Interviewer: The target is an SCP domain-containing protein from Peronosporaceae: MLNAINAERLARGLPRLCRSRKLQAAAQMHSNDMARRNYMGHTGSDGSTIESRIDDVGYYWIDVAENVAAGQASVRSVMASWMSSRYHRANILSRNYRMFGCGYAYRASTKYGHYWTQDFAAGGGEVCS

The starting binder is: DEEDEAIRAEIAALIAQLQAAIDRGDEAASDRVAAALNEVLERNPGFKKEFKELRRDGRLRVRTEPTR

Here is the predicted structure of the unmutated complex.
Amino acid sequence: MLNAINAERLARGLPRLCRSRKLQAAAQMHSNDMARRNYMGHTGSDGSTIESRIDDVGYYWIDVAENVAAGQASVRSVMASWMSSRYHRANILSRNYRMFGCGYAYRASTKYGHYWTQDFAAGGGEVCS
Amino acid sequence: DEEDEAIRAEIAALIAQLQAAIDRGDEAASDRVAAALNEVLERNPGFKKEFKELRRDGRLRVRTEPTR
């Protein structure tokens, strides 16, 4: 996922994003929740928001964004979908974020099977390497 | 009191500096300021609530849209 995002950004002369372990944990927990509870959306089954999920992993964010998707079976497919959507593409290509984390979950018995989360942030708590 | 006001002012200044570094694309500065912000908040855990309020008074953007 990160390599695909950075390929799109570098093609447009944008700085690379770096991986955040904290954002990865938040994004993965949200993908797991969507698969476990059979839904797609930004609000968690516990009422959590992107803000509260990133707060809960200890990332001191000043700006955040999230893309979610369901049904796409590959990184290539979900990236193509997000890049064709104006607001999702704007999150991927934004200059407002320095760090990134992604989540993926699969559960065959659910409506969509595949559940994807991208979390973007600027803030404290981790340093790009 | 006076020490608390100094810590609050430091956090607010670091938030502003981080946003400015991001806006101008200065990766080295943004990394340095992010580390400083983390250190201040880890050193002063009682200010985590204050940090959340200070970032709200600054530039707060949440951009979300699901897709299928």

All structures and outcomes here are computed predictions, not measurements.

Do L60->R in a binder loop and P66->R in its strand make it less effective?

Designer: No, more effective, by prediction, so this becomes the template. R60 gains packing against target W61. Where proline grazed target M40, R66 packs against it and makes a backbone hydrogen bond to target H88, perhaps helped by the amide hydrogen that proline lacks. Either edit could be responsible.

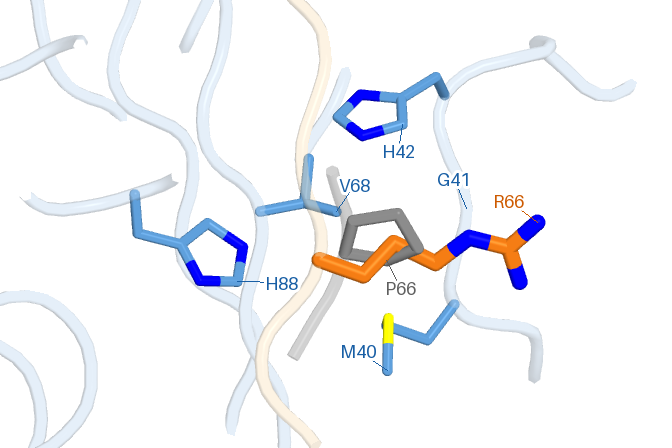
P66->R near target M40 and H88, with the old side chain gray, the new orange and target residues blue. Only one of the repeated predictions is pictured each time, with dashes for its possible hydrogen bonds; the discussion ignores those that don't recur across predictions.

Interviewer: Tell me if L41->F in helix 2 and T67->E in the strand compromise binding.

Designer: Yes, predicted binding is severely compromised. F41 still rests on target Y60, but E67 gives up threonine's backbone pairing with target V68 and its packing on A69. Loosening the strand's end may be costly.

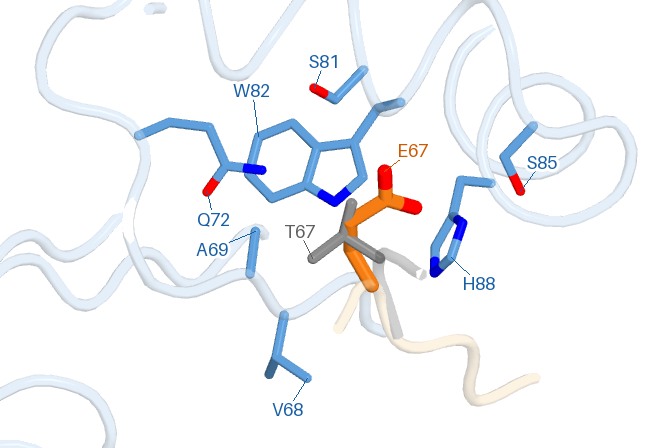
T67->E near target V68, A69 and Q72.

Interviewer: Label S30->Q with E42->K, both in helix 2, as gain, loss or neutral.

Designer: A predicted loss. Position 30 only brushes target R98 either way. Glutamate 42 hydrogen-bonded to target Y60, whereas lysine, unable to accept that bond, finds no steady partner.

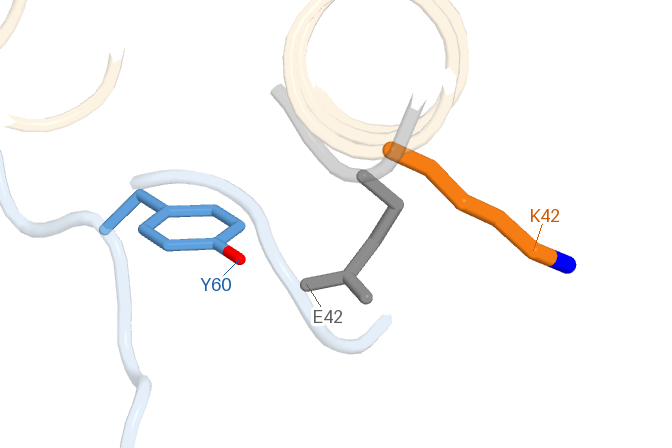
E42->K beside target Y60.

Interviewer: How do I15->Q in helix 1 and F51->L in helix 3 look?

Designer: Very poor; predicted binding deteriorates sharply, with no reliable pose. I15 lay against target I62, and F51 against Y60 and I62. Making one polar and shrinking the other probably weakens this hydrophobic patch.

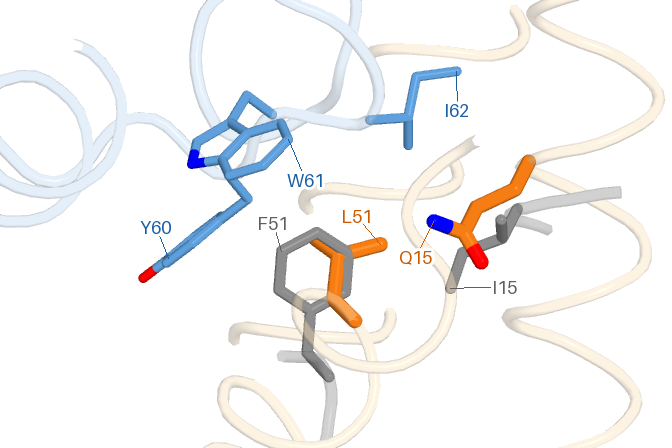
F51->L and I15->Q near target Y60, W61 and I62.

Interviewer: Do R60->D in the loop and V62->I in the strand make the binder less effective?

Designer: Yes, less effective in the model. Position 60 loses its packing on target W61, and position 62 its packing on target E51. Aspartate is short and may be repelled by that nearby glutamate.

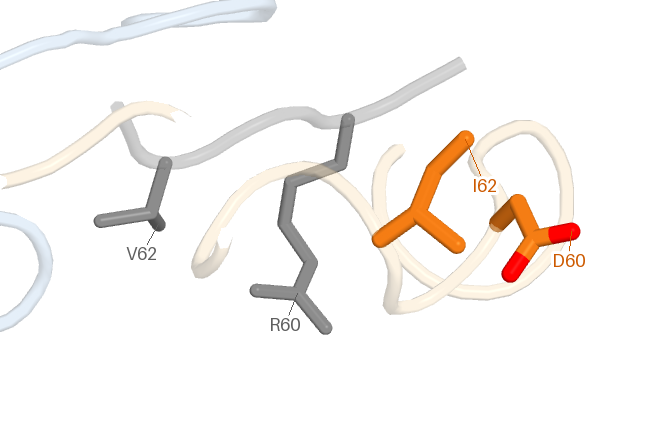
V62->I and R60->D, with the old binder laid onto the new pose and no target residue close enough to draw.

Interviewer: Tell me if L18->S in helix 1 and E65->L in the strand compromise binding.

Designer: Yes, predicted binding suffers, and the pose shifts. Little serine scarcely reaches target I62 and G123, which leucine covered. L65 loses glutamate's backbone bonds to target H42, E66, V68 and H88, along with packing on Y87 and H88.

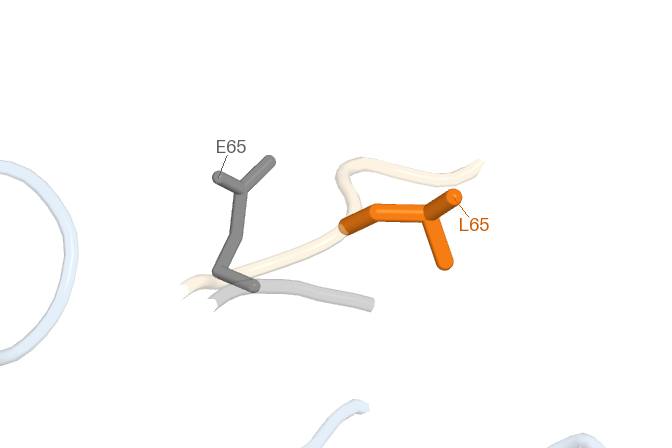
E65->L, with the old binder laid onto the new pose and no target residue close enough to draw.

Interviewer: Gain, loss or neutral for A35->L with L41->M in helix 2?

Designer: A predicted gain, and both edits enter the template. Leucine 35 packs against target V127, which alanine hardly reached, while M41 keeps the contact with target Y60. Better hydrophobic coverage of V127 is a plausible reason, though neither edit is isolated.

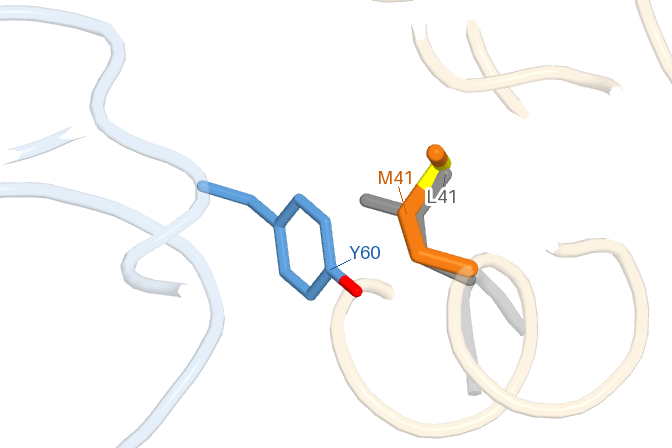
L41->M beside target Y60.

Interviewer: How does L18->M look with R55->E in helix 3?

Designer: Very poor; expected binding falls steeply. M18 keeps leucine's contacts, but E55 loses arginine's salt bridge to target D55 and hydrogen bond to the target's W61 backbone. Putting acid against acid is the likelier culprit.

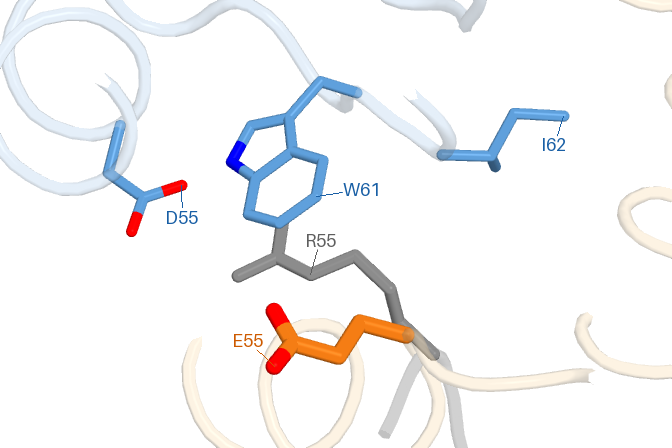
R55->E near target D55, W61 and I62.

Interviewer: Do L18->Y and T67->S make the binder less effective?

Designer: Yes, far less, by prediction. Y18 adds contact with target A122 and a hydrogen bond to G123. S67 keeps its backbone pairing but, lacking threonine's methyl, stops packing on target A69 and H88. Binder E27 also lets go of target R98. The contacts don't clearly explain so large a drop.

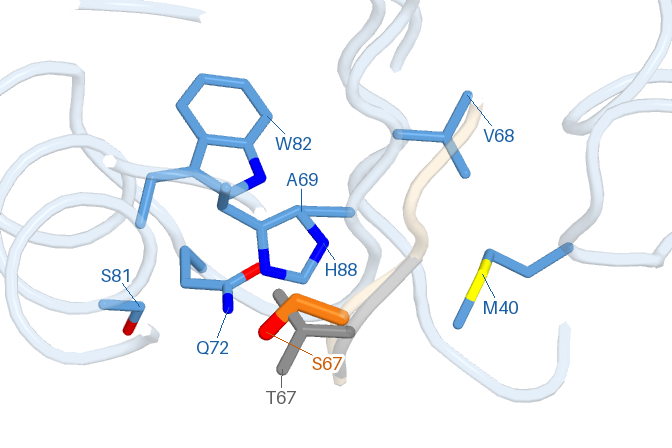
T67->S near target V68, A69 and H88.

Interviewer: Tell me if F51->I and R55->N, both in helix 3, compromise binding.

Designer: Yes, heavily in the model, which finds no trustworthy pose. The edits remove the ring lying on target Y60 and the long, positive side chain reaching target D55 and W61. Either loss could unseat the helix.

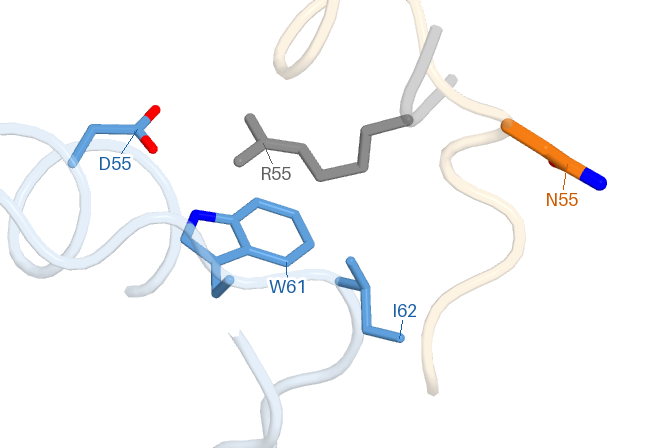
R55->N near target D55, W61 and I62, with the variant laid onto the earlier design's pose.

Interviewer: Label A34->E in helix 2 with R63->P in the strand: gain, loss or neutral?

Designer: A predicted loss. E34 gains a salt bridge to target R98, which alanine lacked, but P63 drops the backbone pairing with target V64 and E66. Proline cannot donate a backbone hydrogen bond, so it probably interrupts the shared sheet.

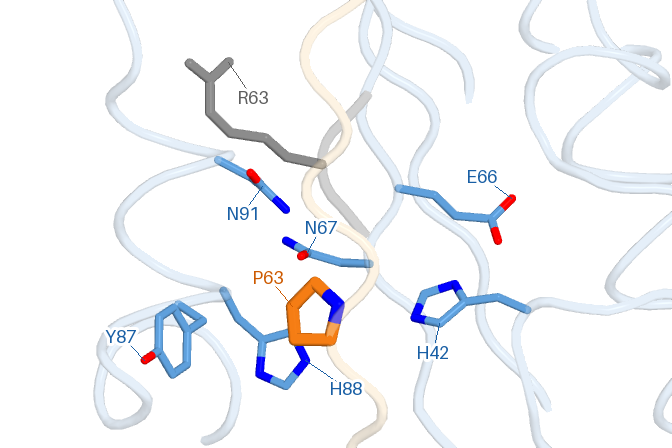
R63->P near target E66 and N91.

Interviewer: How do E27->W and N38->G in helix 2 look?

Designer: Promising: predicted binding improves, and the template takes both. W27 gives up a salt bridge to target R98 but still packs on P15 and R98, where a broad ring may fit well. G38 withdraws from target G124 and G125, possibly making room. Binder R60 also gains a salt bridge to target E51.

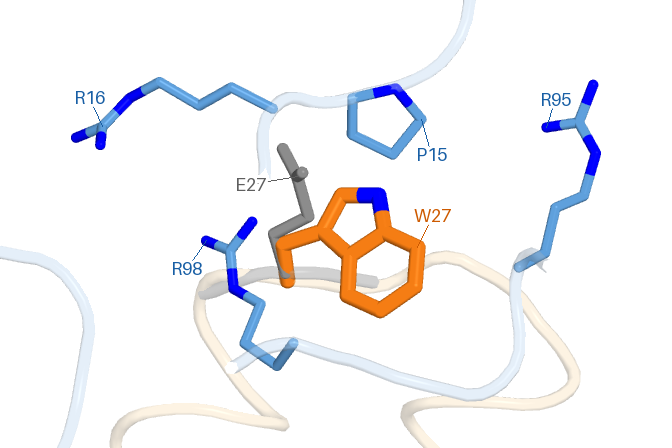
E27->W near target P15 and R98.

Interviewer: Do L37->A in helix 2 and R63->K make the binder less effective?

Designer: Yes, the prediction is weaker. Alanine barely reaches target G124, where leucine packed. K63 keeps the backbone bond to target E66 but loses packing on N91, suggesting that charge alone may not replace arginine.

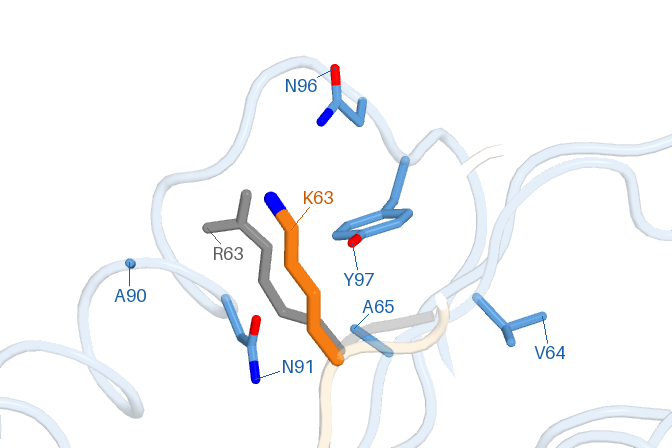
R63->K near target V64, A65 and N91.

Interviewer: Tell me if I22->V in helix 1 and M41->I compromise binding.

Designer: Yes, modelled binding is compromised. V22 still meets target N96, and I41 target Y60. Binder R61 loses its salt bridge to target D63, but the edited residues' contacts don't explain the decline.

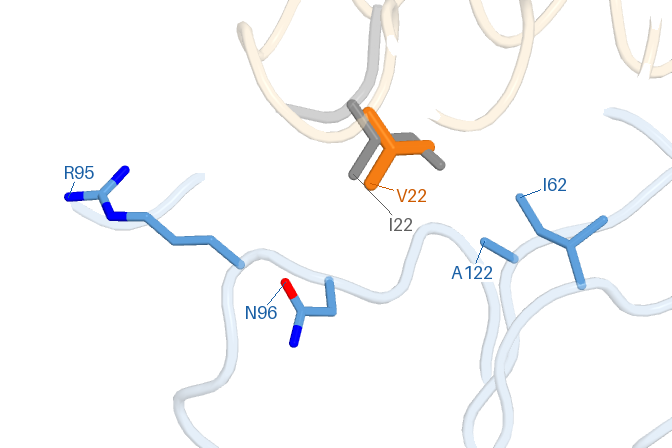
I22->V near target I62 and N96.

Interviewer: Gain, loss or neutral for W27->E with A34->R?

Designer: A large predicted loss. E27 retains target P15 but leaves R98. R34 packs on target G123 yet loses alanine's backbone bond to G125. Both substitutions tried at 34 come in weaker designs, hinting that a small residue suits it.

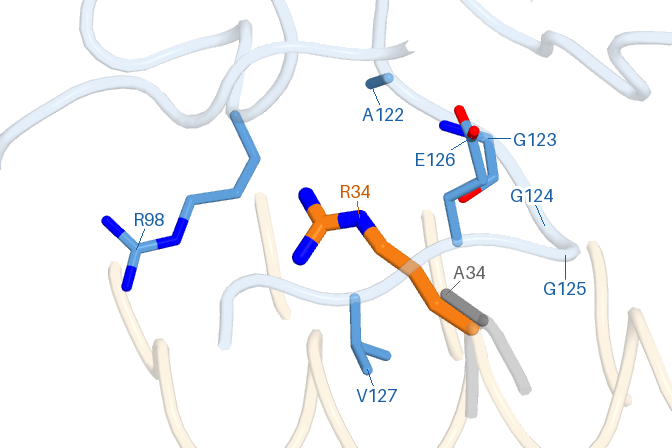
A34->R near target R98, G123 and G125.

Interviewer: How do E42->H and F51->H look?

Designer: Very poor; predicted binding drops sharply and the pose moves. H42 loses the hydrogen bond to target Y60. H51 still packs there and adds bonds to the target's Y60 and W61 backbone, but binder R55 loses its own bond to W61. The polar ring may be displacing a better arrangement.

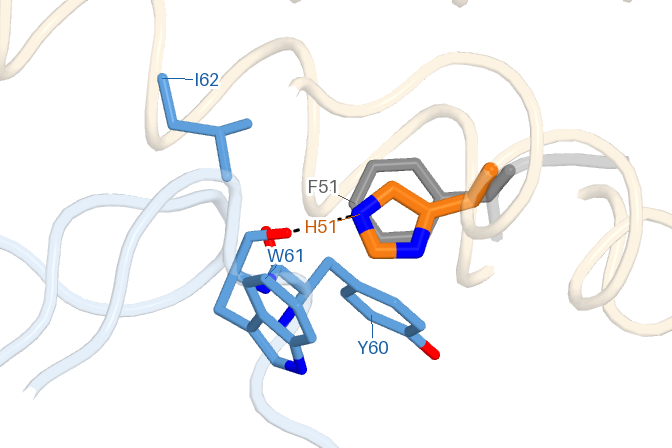
F51->H near target Y60, W61 and I62.

Interviewer: Do R66->M in the strand and R68->Q at the tail make the binder less effective?

Designer: No; about equally effective by prediction, so the template stays. M66 preserves packing on target M40 and V68 and the backbone bond to H88, suggesting charge is dispensable there. Q68 trades a backbone bond to target Q72 for packing on Y112.

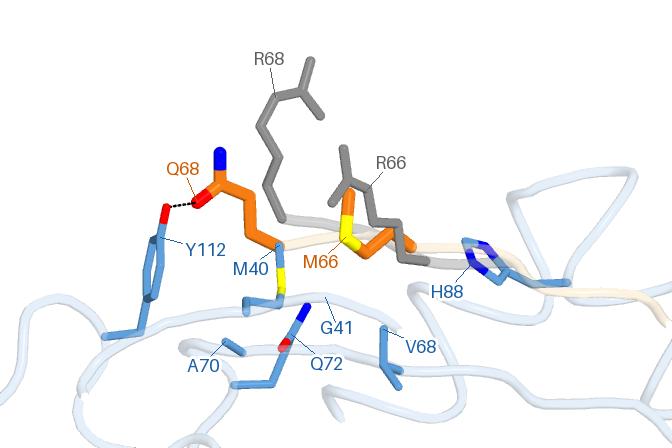
R66->M and R68->Q near target M40, Q72, H88 and Y112.

Interviewer: Which design comes out best?

Designer: The template carrying E27->W, A35->L, N38->G, L41->M, L60->R and P66->R, predicted to bind far better than the start, with a confidently modelled interface: DEEDEAIRAEIAALIAQLQAAIDRGDWAASDRVALALGEVMERNPGFKKEFKELRRDGRRRVRTERTR

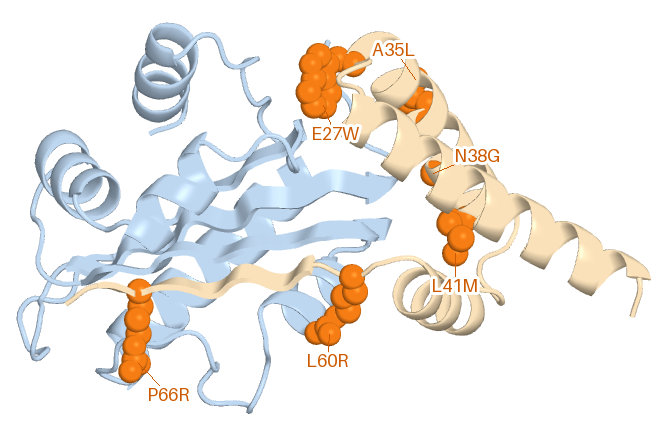
The whole final complex, target pale blue and binder pale orange, with side chains that differ from the start as orange spheres.

Interviewer: What does this target want from a binder?

Designer: Since every round pairs edits, individual preferences are inferences. The predictions favor hydrophobic cover for target Y60 and I62 from binder I15, L18, M41 and F51, with E42 hydrogen-bonding to Y60. They favor arginines at binder 55 and 60, facing target D55 and E51. Along helix 2, they favor W27 against target P15 and R98, L35 on V127, L37 on G124, and small residues at 34 and 38.

The binder's strand should pair with target V64 through V68, keeping R63, E65 and T67, while 66 accepts a long side chain, charged or not. The predictions argue against acids at binder 55 or 60, proline within the strand, and smaller or more polar replacements for F51.